# Designing a minibinder against a phosphopantetheinyl transferase

The target was a 4'-phosphopantetheinyl transferase superfamily protein from *Propioniciclava tarda*.

Target sequence: MDHGPNARGRRWPSGSQRLSRVFELNGVAQRGYEGLPFRLGVSQGPEVGPGSPWPWPSGVPTDLKIGHEPQGRPLFVDRPDLHLSLSHTAGAVAVAVGDRPLGVDVERVGRHDPRIVARLFSAREQAYLDADPTLTEQRFAELWTRKEAHAKRSGAGGRELVRGIDVLDADATVTLLVDGFALSVCY

Starting binder sequence: MTEEEVDLFIMLRQIKVYTGGNKEKFEKFAEKFLKLYSKMTPEEREKLYREGVDEFVKKNILN

Here is the predicted structure of the unmutated complex.
Amino acid sequence: MDHGPNARGRRWPSGSQRLSRVFELNGVAQRGYEGLPFRLGVSQGPEVGPGSPWPWPSGVPTDLKIGHEPQGRPLFVDRPDLHLSLSHTAGAVAVAVGDRPLGVDVERVGRHDPRIVARLFSAREQAYLDADPTLTEQRFAELWTRKEAHAKRSGAGGRELVRGIDVLDADATVTLLVDGFALSVCY
Amino acid sequence: MTEEEVDLFIMLRQIKVYTGGNKEKFEKFAEKFLKLYSKMTPEEREKLYREGVDEFVKKNILN
């Protein structure tokens, strides 16, 4: 059962069932994400990057037309009830699709700049980064991707990023570590 | 990085977020932004940083 609108008129079966494949990594369904209200596809590998095919997750209609807002934000032209967010970096690309506005961001673990932290991170977030020096780069990427995903979801994009919103325990946010990358979805 | 370089980096990330990560739009907007930014006073740059760059990009760059 994969077709588009049902009697509620636009999306996955409403109200009762979710497909068991919510998150796919390199085409392989990952367990433990079946209750989330979005589908996520990720390709990761040394040759992956900008220009790689988008890893469309199973269950997303394949005939959707993709357009962009004037500033570049992607949208489905004929399905305003479906929302998407796209992200890519050297080594990873990600697609999130849902029935509400959402944002995805993926970044490589391995960069940390204390001045960025001082400028954008809350005291709680800074304490989280400082709690274990062996995890600083990983935790920076986790928090950074959460901030960027949150900003992408909001539609007021860049403004949300500069507000310094504390994302450590933000609602409706999932963060994953994927072989040297952090990935966050704000839904 | 200097404090000004950090702020510029963050503002460029804001532009990337604003474009939804669209590579061509980001590169075009970043190029125009840097040209305009280079002509700003330090006070104008700090104000822009605090307010966020979205409205500036919409008014002065998006076309």

All structures and binding effects described here were computed, not measured.

## 1. T19N/G52N/E55F

The binder mutations T19N/G52N/E55F sharply decreased predicted affinity and left no reliable pose. Binder T19, in helix 1, had made a backbone-to-backbone hydrogen bond with target R73, whereas G52 and E55 had only grazed target V162 and R159, respectively. No single mutation could be blamed, and the starting design remained the parent sequence.

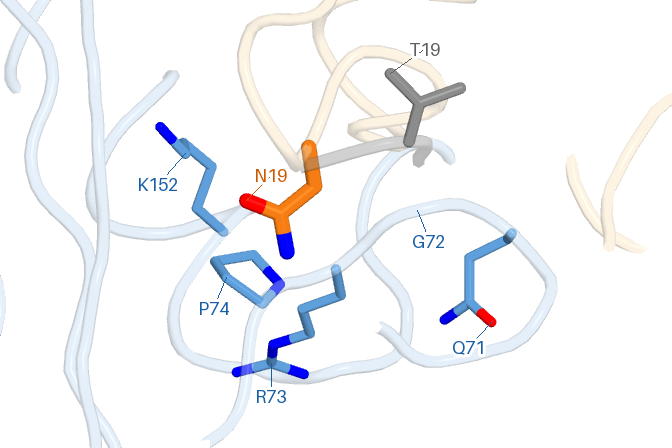
T19N overlaid near target Q71, G72 and R73, with the old side chain gray, the new one orange and target residues blue. Here and below, any dashes link polar atoms that lie close in one sampled model; the text counts only contacts that most of the models share.

## 2. V17W

With V17W, predicted affinity decreased steeply. Binder V17, in helix 1, had nestled against target A151, K152 and G157, but the tryptophan mutant could not be placed with confidence. The large indole ring probably needed more room than this site offered.

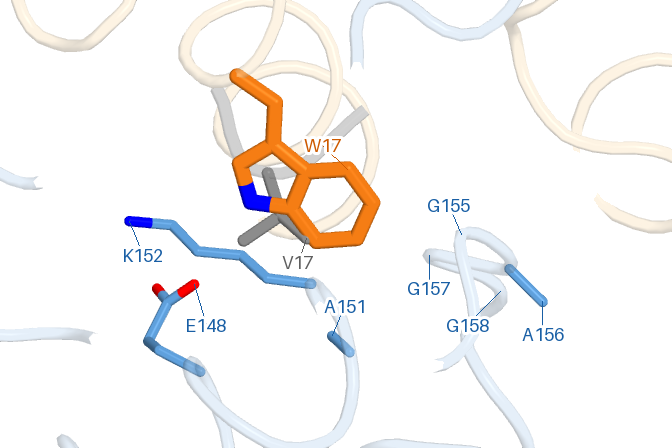
V17W beside target A151, K152 and G157.

## 3. V6W/G21H/Y49E

V6W/G21H/Y49E caused a large decrease in predicted affinity. Binder V6 had rested on target R115 and I116, loop residue G21 had brushed target H88, and Y49 had packed against and hydrogen-bonded to target R119. With all three changed and no dependable pose, their effects could not be separated.

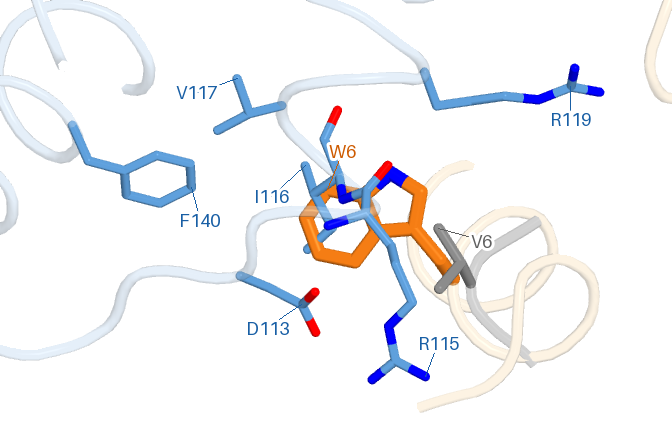
V6W overlaid near target R115, I116 and R119.

## 4. Y18F

Y18F left predicted affinity essentially unchanged. Both rings lay against target Q71, suggesting that the tyrosine hydroxyl contributed little at this position in binder helix 1. The parent sequence was kept.

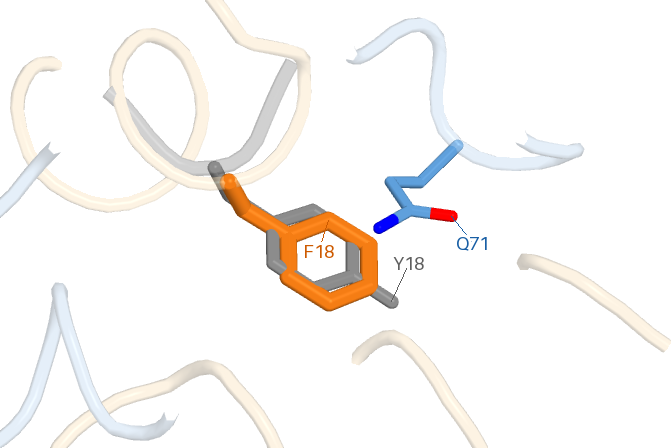
Y18F next to target Q71.

## 5. M1L/V6I/R13L

Predicted affinity decreased for M1L/V6I/R13L, and the binder adopted a different pose. Binder R13 had formed salt bridges with target E107 and E148 and leaned on W144; L13 instead met target W56 and V95. Binder positions 1 and 6 also left target R115 for other surfaces. Losing the charge pairing plausibly encouraged the move, although R13L was not tested alone.

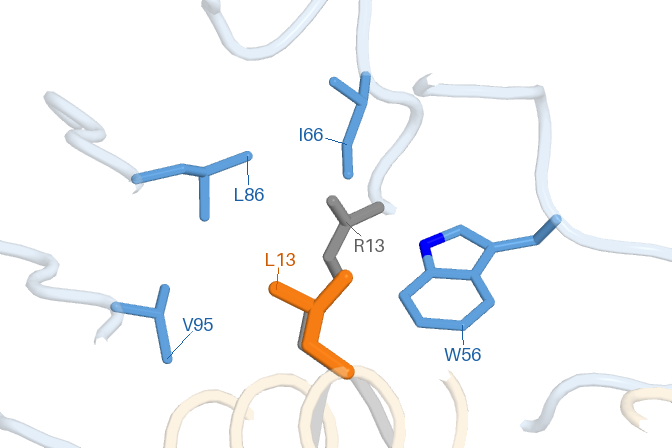
R13L, with the binders overlaid, near target W56, I66, L86 and V95.

## 6. F9Y/G21A/F29M

The F9Y/G21A/F29M mutant showed a severe decrease in predicted affinity and had no credible pose. Binder F9 had covered target I116, F29 in helix 2 had contacted target Q71, and G21 had lain at the edge of target H88. Disturbing two aromatic contacts and a flexible loop together left the cause unresolved.

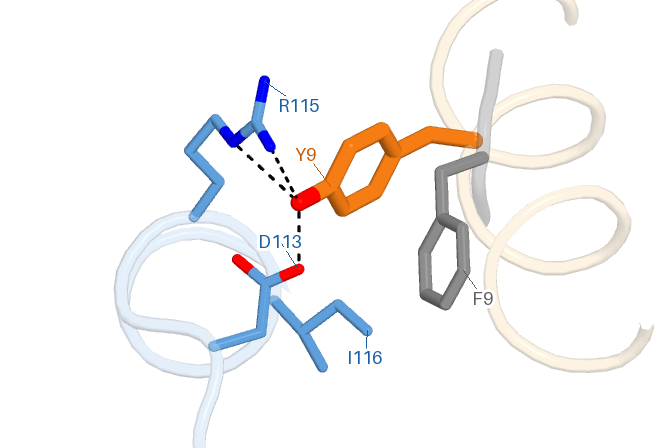
F9Y near target D113, R115 and I116.

## 7. Y49E

Y49E increased predicted affinity and became the parent sequence. The contacts did not explain the gain: in binder helix 3, the tyrosine's interactions with target R119 gave way to no persistent contact, and binder V6 lost touch with target I116. A negative charge near the arginine may have helped. In hindsight, mutant 3 probably suffered from V6W, G21H or the combination.

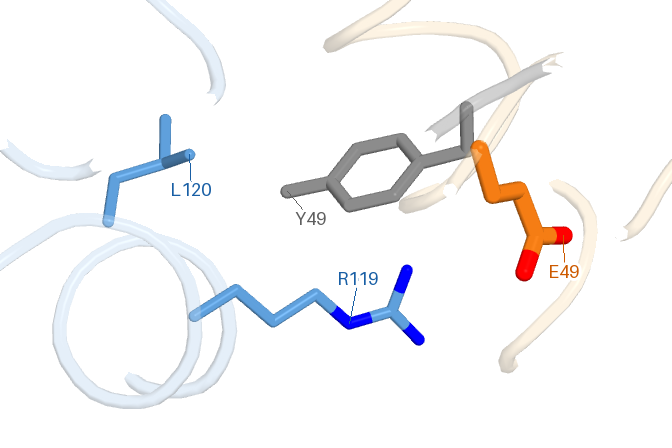
Y49E near target R119 and L120.

## 8. G21D

Predicted affinity increased with G21D, which was carried forward alongside Y49E. The binder's loop glycine had made no lasting contact. Aspartate packed against the target strand at L86 and S87, formed hydrogen bonds with H88, including its backbone, and made a salt bridge with target K152. Binder K16 also gained a hydrogen bond to that H88 backbone. A short, acidic side chain apparently suited a site offering both backbone partners and a positive charge.

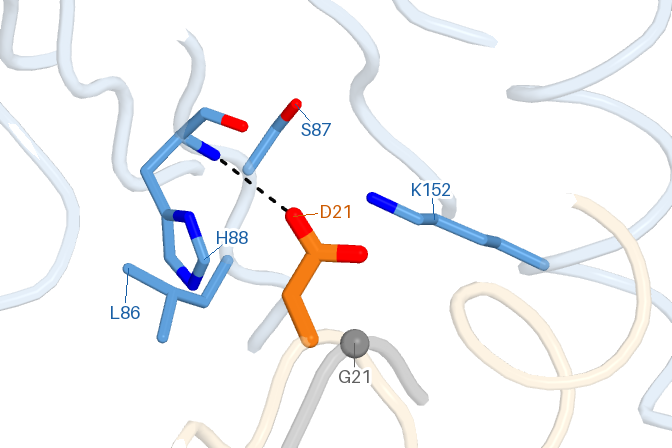
G21D among target L86, S87, H88 and K152.

## 9. V17I

V17I produced a large decrease in predicted affinity. Isoleucine kept the valine's contacts with target A151 and K152 and added G157, while binder F9 reached target W144. However, binder K16 lost its hydrogen bond to target H88, and binder E55 lost a salt bridge with target R159. In this background, the extra methylene may have shifted the helix enough to cost polar contacts elsewhere.

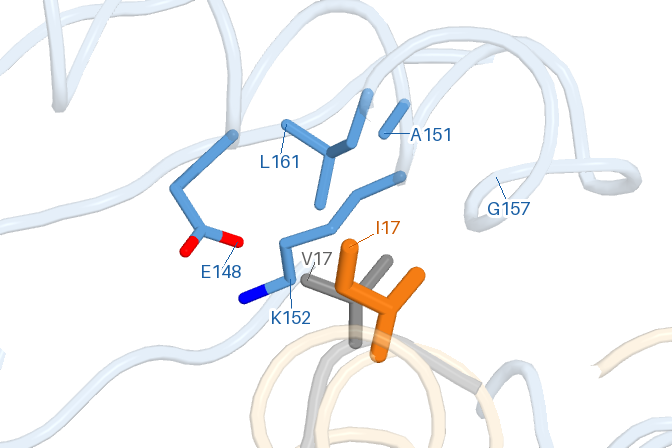
V17I beside target A151, K152 and G157.

## 10. E49L

For E49L, predicted affinity decreased greatly, and no trustworthy pose emerged. In the parent sequence, now containing D21, binder E49 formed a salt bridge with target R119, which leucine could not replace. Charge was probably not the whole story, since the uncharged tyrosine had supported a pose in the starting design.

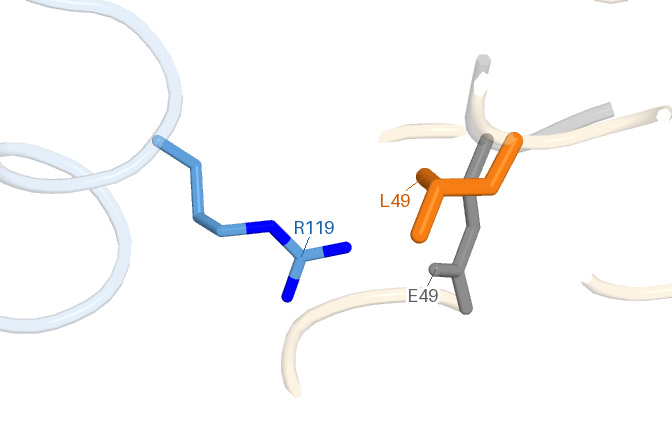
E49L near target R119.

## 11. R13M/E49L/E51K

R13M/E49L/E51K sharply decreased predicted affinity and changed the pose. Binder R13 had bridged to target D105, E107 and E148; M13 instead settled against target W54, I66 and L86. Binder L49 made no stable contact, and position 51 traded glancing contacts with target R159 and V162 for one with E24. As in mutant 5, losing the arginine accompanied relocation, but E49L alone had already been very damaging.

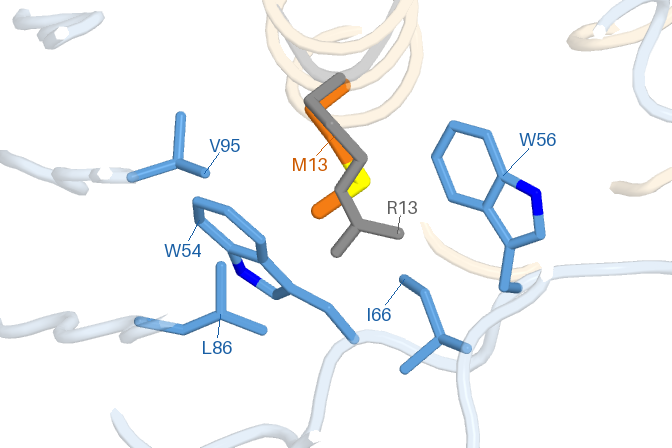
R13M, with the binders overlaid, near target W54, I66 and L86.

## 12. V6I/T19E/D54R

A steep decrease in predicted affinity followed V6I/T19E/D54R, with no convincing pose. Binder V6 had touched target R115, T19 had bonded to the backbone of target R73, and D54, in helix 4, had hydrogen-bonded to the backbone of target G157 and G158. Arginine cannot mimic a carboxylate's hydrogen bonds, which offered one possible explanation among the three mutations.

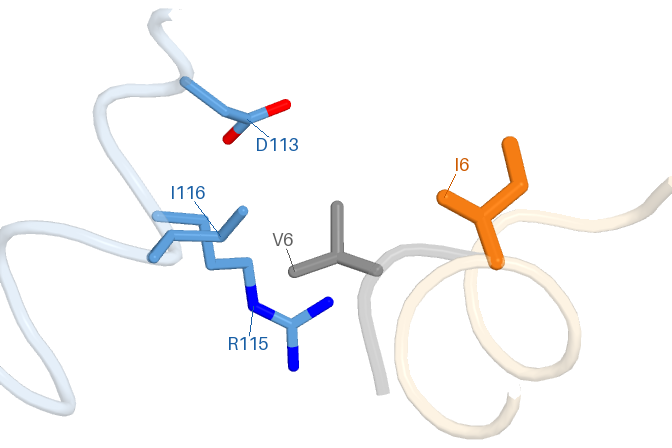
V6I overlaid near target D113, R115 and I116.

## 13. V17I/Y18F/E49F

V17I/Y18F/E49F increased predicted affinity and became the parent sequence. Binder I17 extended the valine's contacts beyond target A151 and K152 to E148, G157 and L161, while F18 stayed on target Q71. Binder F49 exchanged the salt bridge with target R119 for packing against R119 and V162; a flat ring may lie along arginine better than leucine does.

Elsewhere, binder E46 formed a salt bridge with target R119, and binder M1 and V6 gained contact with target I116. Binder R13 lost its contact with target W144, and binder E55 its bridge to target R159. Since V17I alone had been harmful and Y18F neutral on an earlier parent sequence, the mutations probably depended on one another, and none could take sole credit.

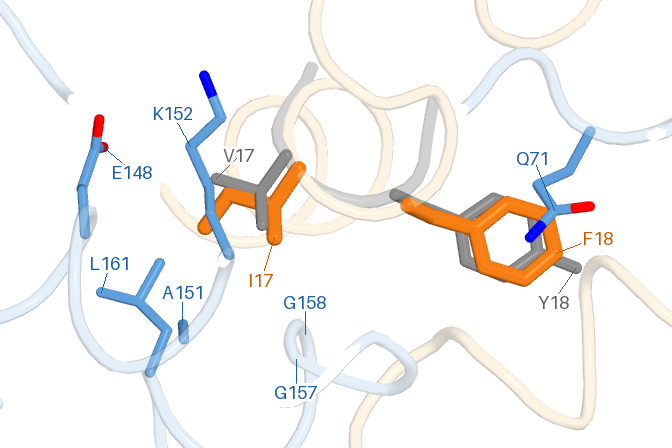
V17I and Y18F with target Q71, E148, A151, K152, G157 and L161.

## 14. V6Y/E46W/D54H

Predicted affinity decreased drastically with V6Y/E46W/D54H, and the pose became uncertain. Binder V6 had packed against target R115 and I116, E46 had paired with target R119, and D54 had bonded to the backbone of target G158. Added bulk and the loss of two carboxylates were both plausible causes.

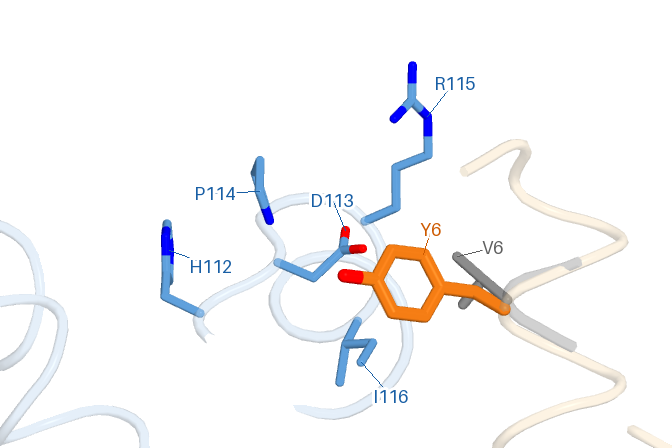
V6Y overlaid near target D113, R115 and I116.

## 15. M1Q

With M1Q, predicted affinity stayed about the same, and the parent sequence was retained. Binder M1 had hydrogen-bonded through its backbone to target R115 and touched I116; glutamine held no consistent contact. Binder L62 also lost contact with target Q71, but a new salt bridge between binder E5 and target R115 may have compensated.

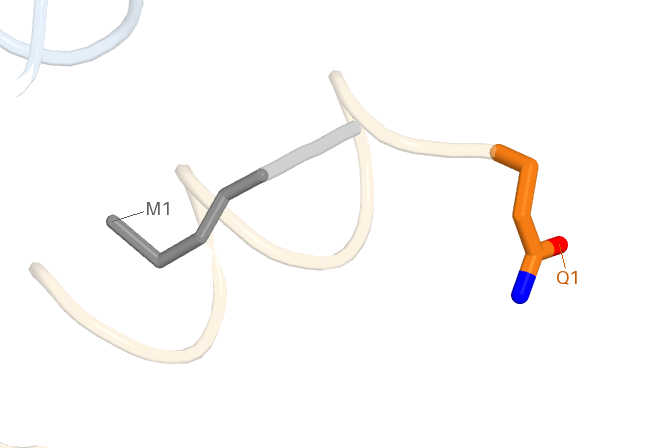
M1Q, with the binders overlaid and no target residue close enough to draw.

## The resulting design

Mutant 13 was the best overall, differing from the start by V17I/Y18F/G21D/Y49F. Its predicted affinity was far higher than the starting design's, and its interface was modelled with confidence.

Final binder sequence: MTEEEVDLFIMLRQIKIFTGDNKEKFEKFAEKFLKLYSKMTPEEREKLFREGVDEFVKKNILN

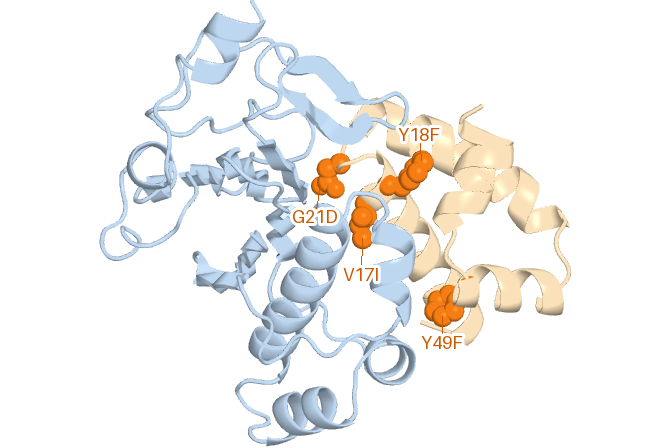
The whole final complex, with the target pale blue, the binder pale orange and the side chains that differ from the start as orange spheres.

## What this target wants from a binder

The predictions favored a first helix combining charge pairing with close packing. Binder R13 faced target D105, E107 and E148, while binder V6, F9 and I10 covered the target helix from R115 to L120. Position 17 suited a compact aliphatic residue, with isoleucine favored only alongside other mutations. Position 18 accepted either tyrosine or phenylalanine against target Q71, and binder T19 supplied a backbone bond to target R73.

Acidic binder residues were favored at several sites: D21 at target H88 and K152, which was the clearest single gain, D7 and E46 at target R119, and D54 at the backbone of target G158. Binder position 49 accommodated glutamate or, in combination, phenylalanine, while position 1 tolerated glutamine.

The predictions argued against tryptophan at binder position 17 and leucine at 49. They also disfavored replacing binder V6, R13, T19 or D54, although that evidence came only from combined mutations.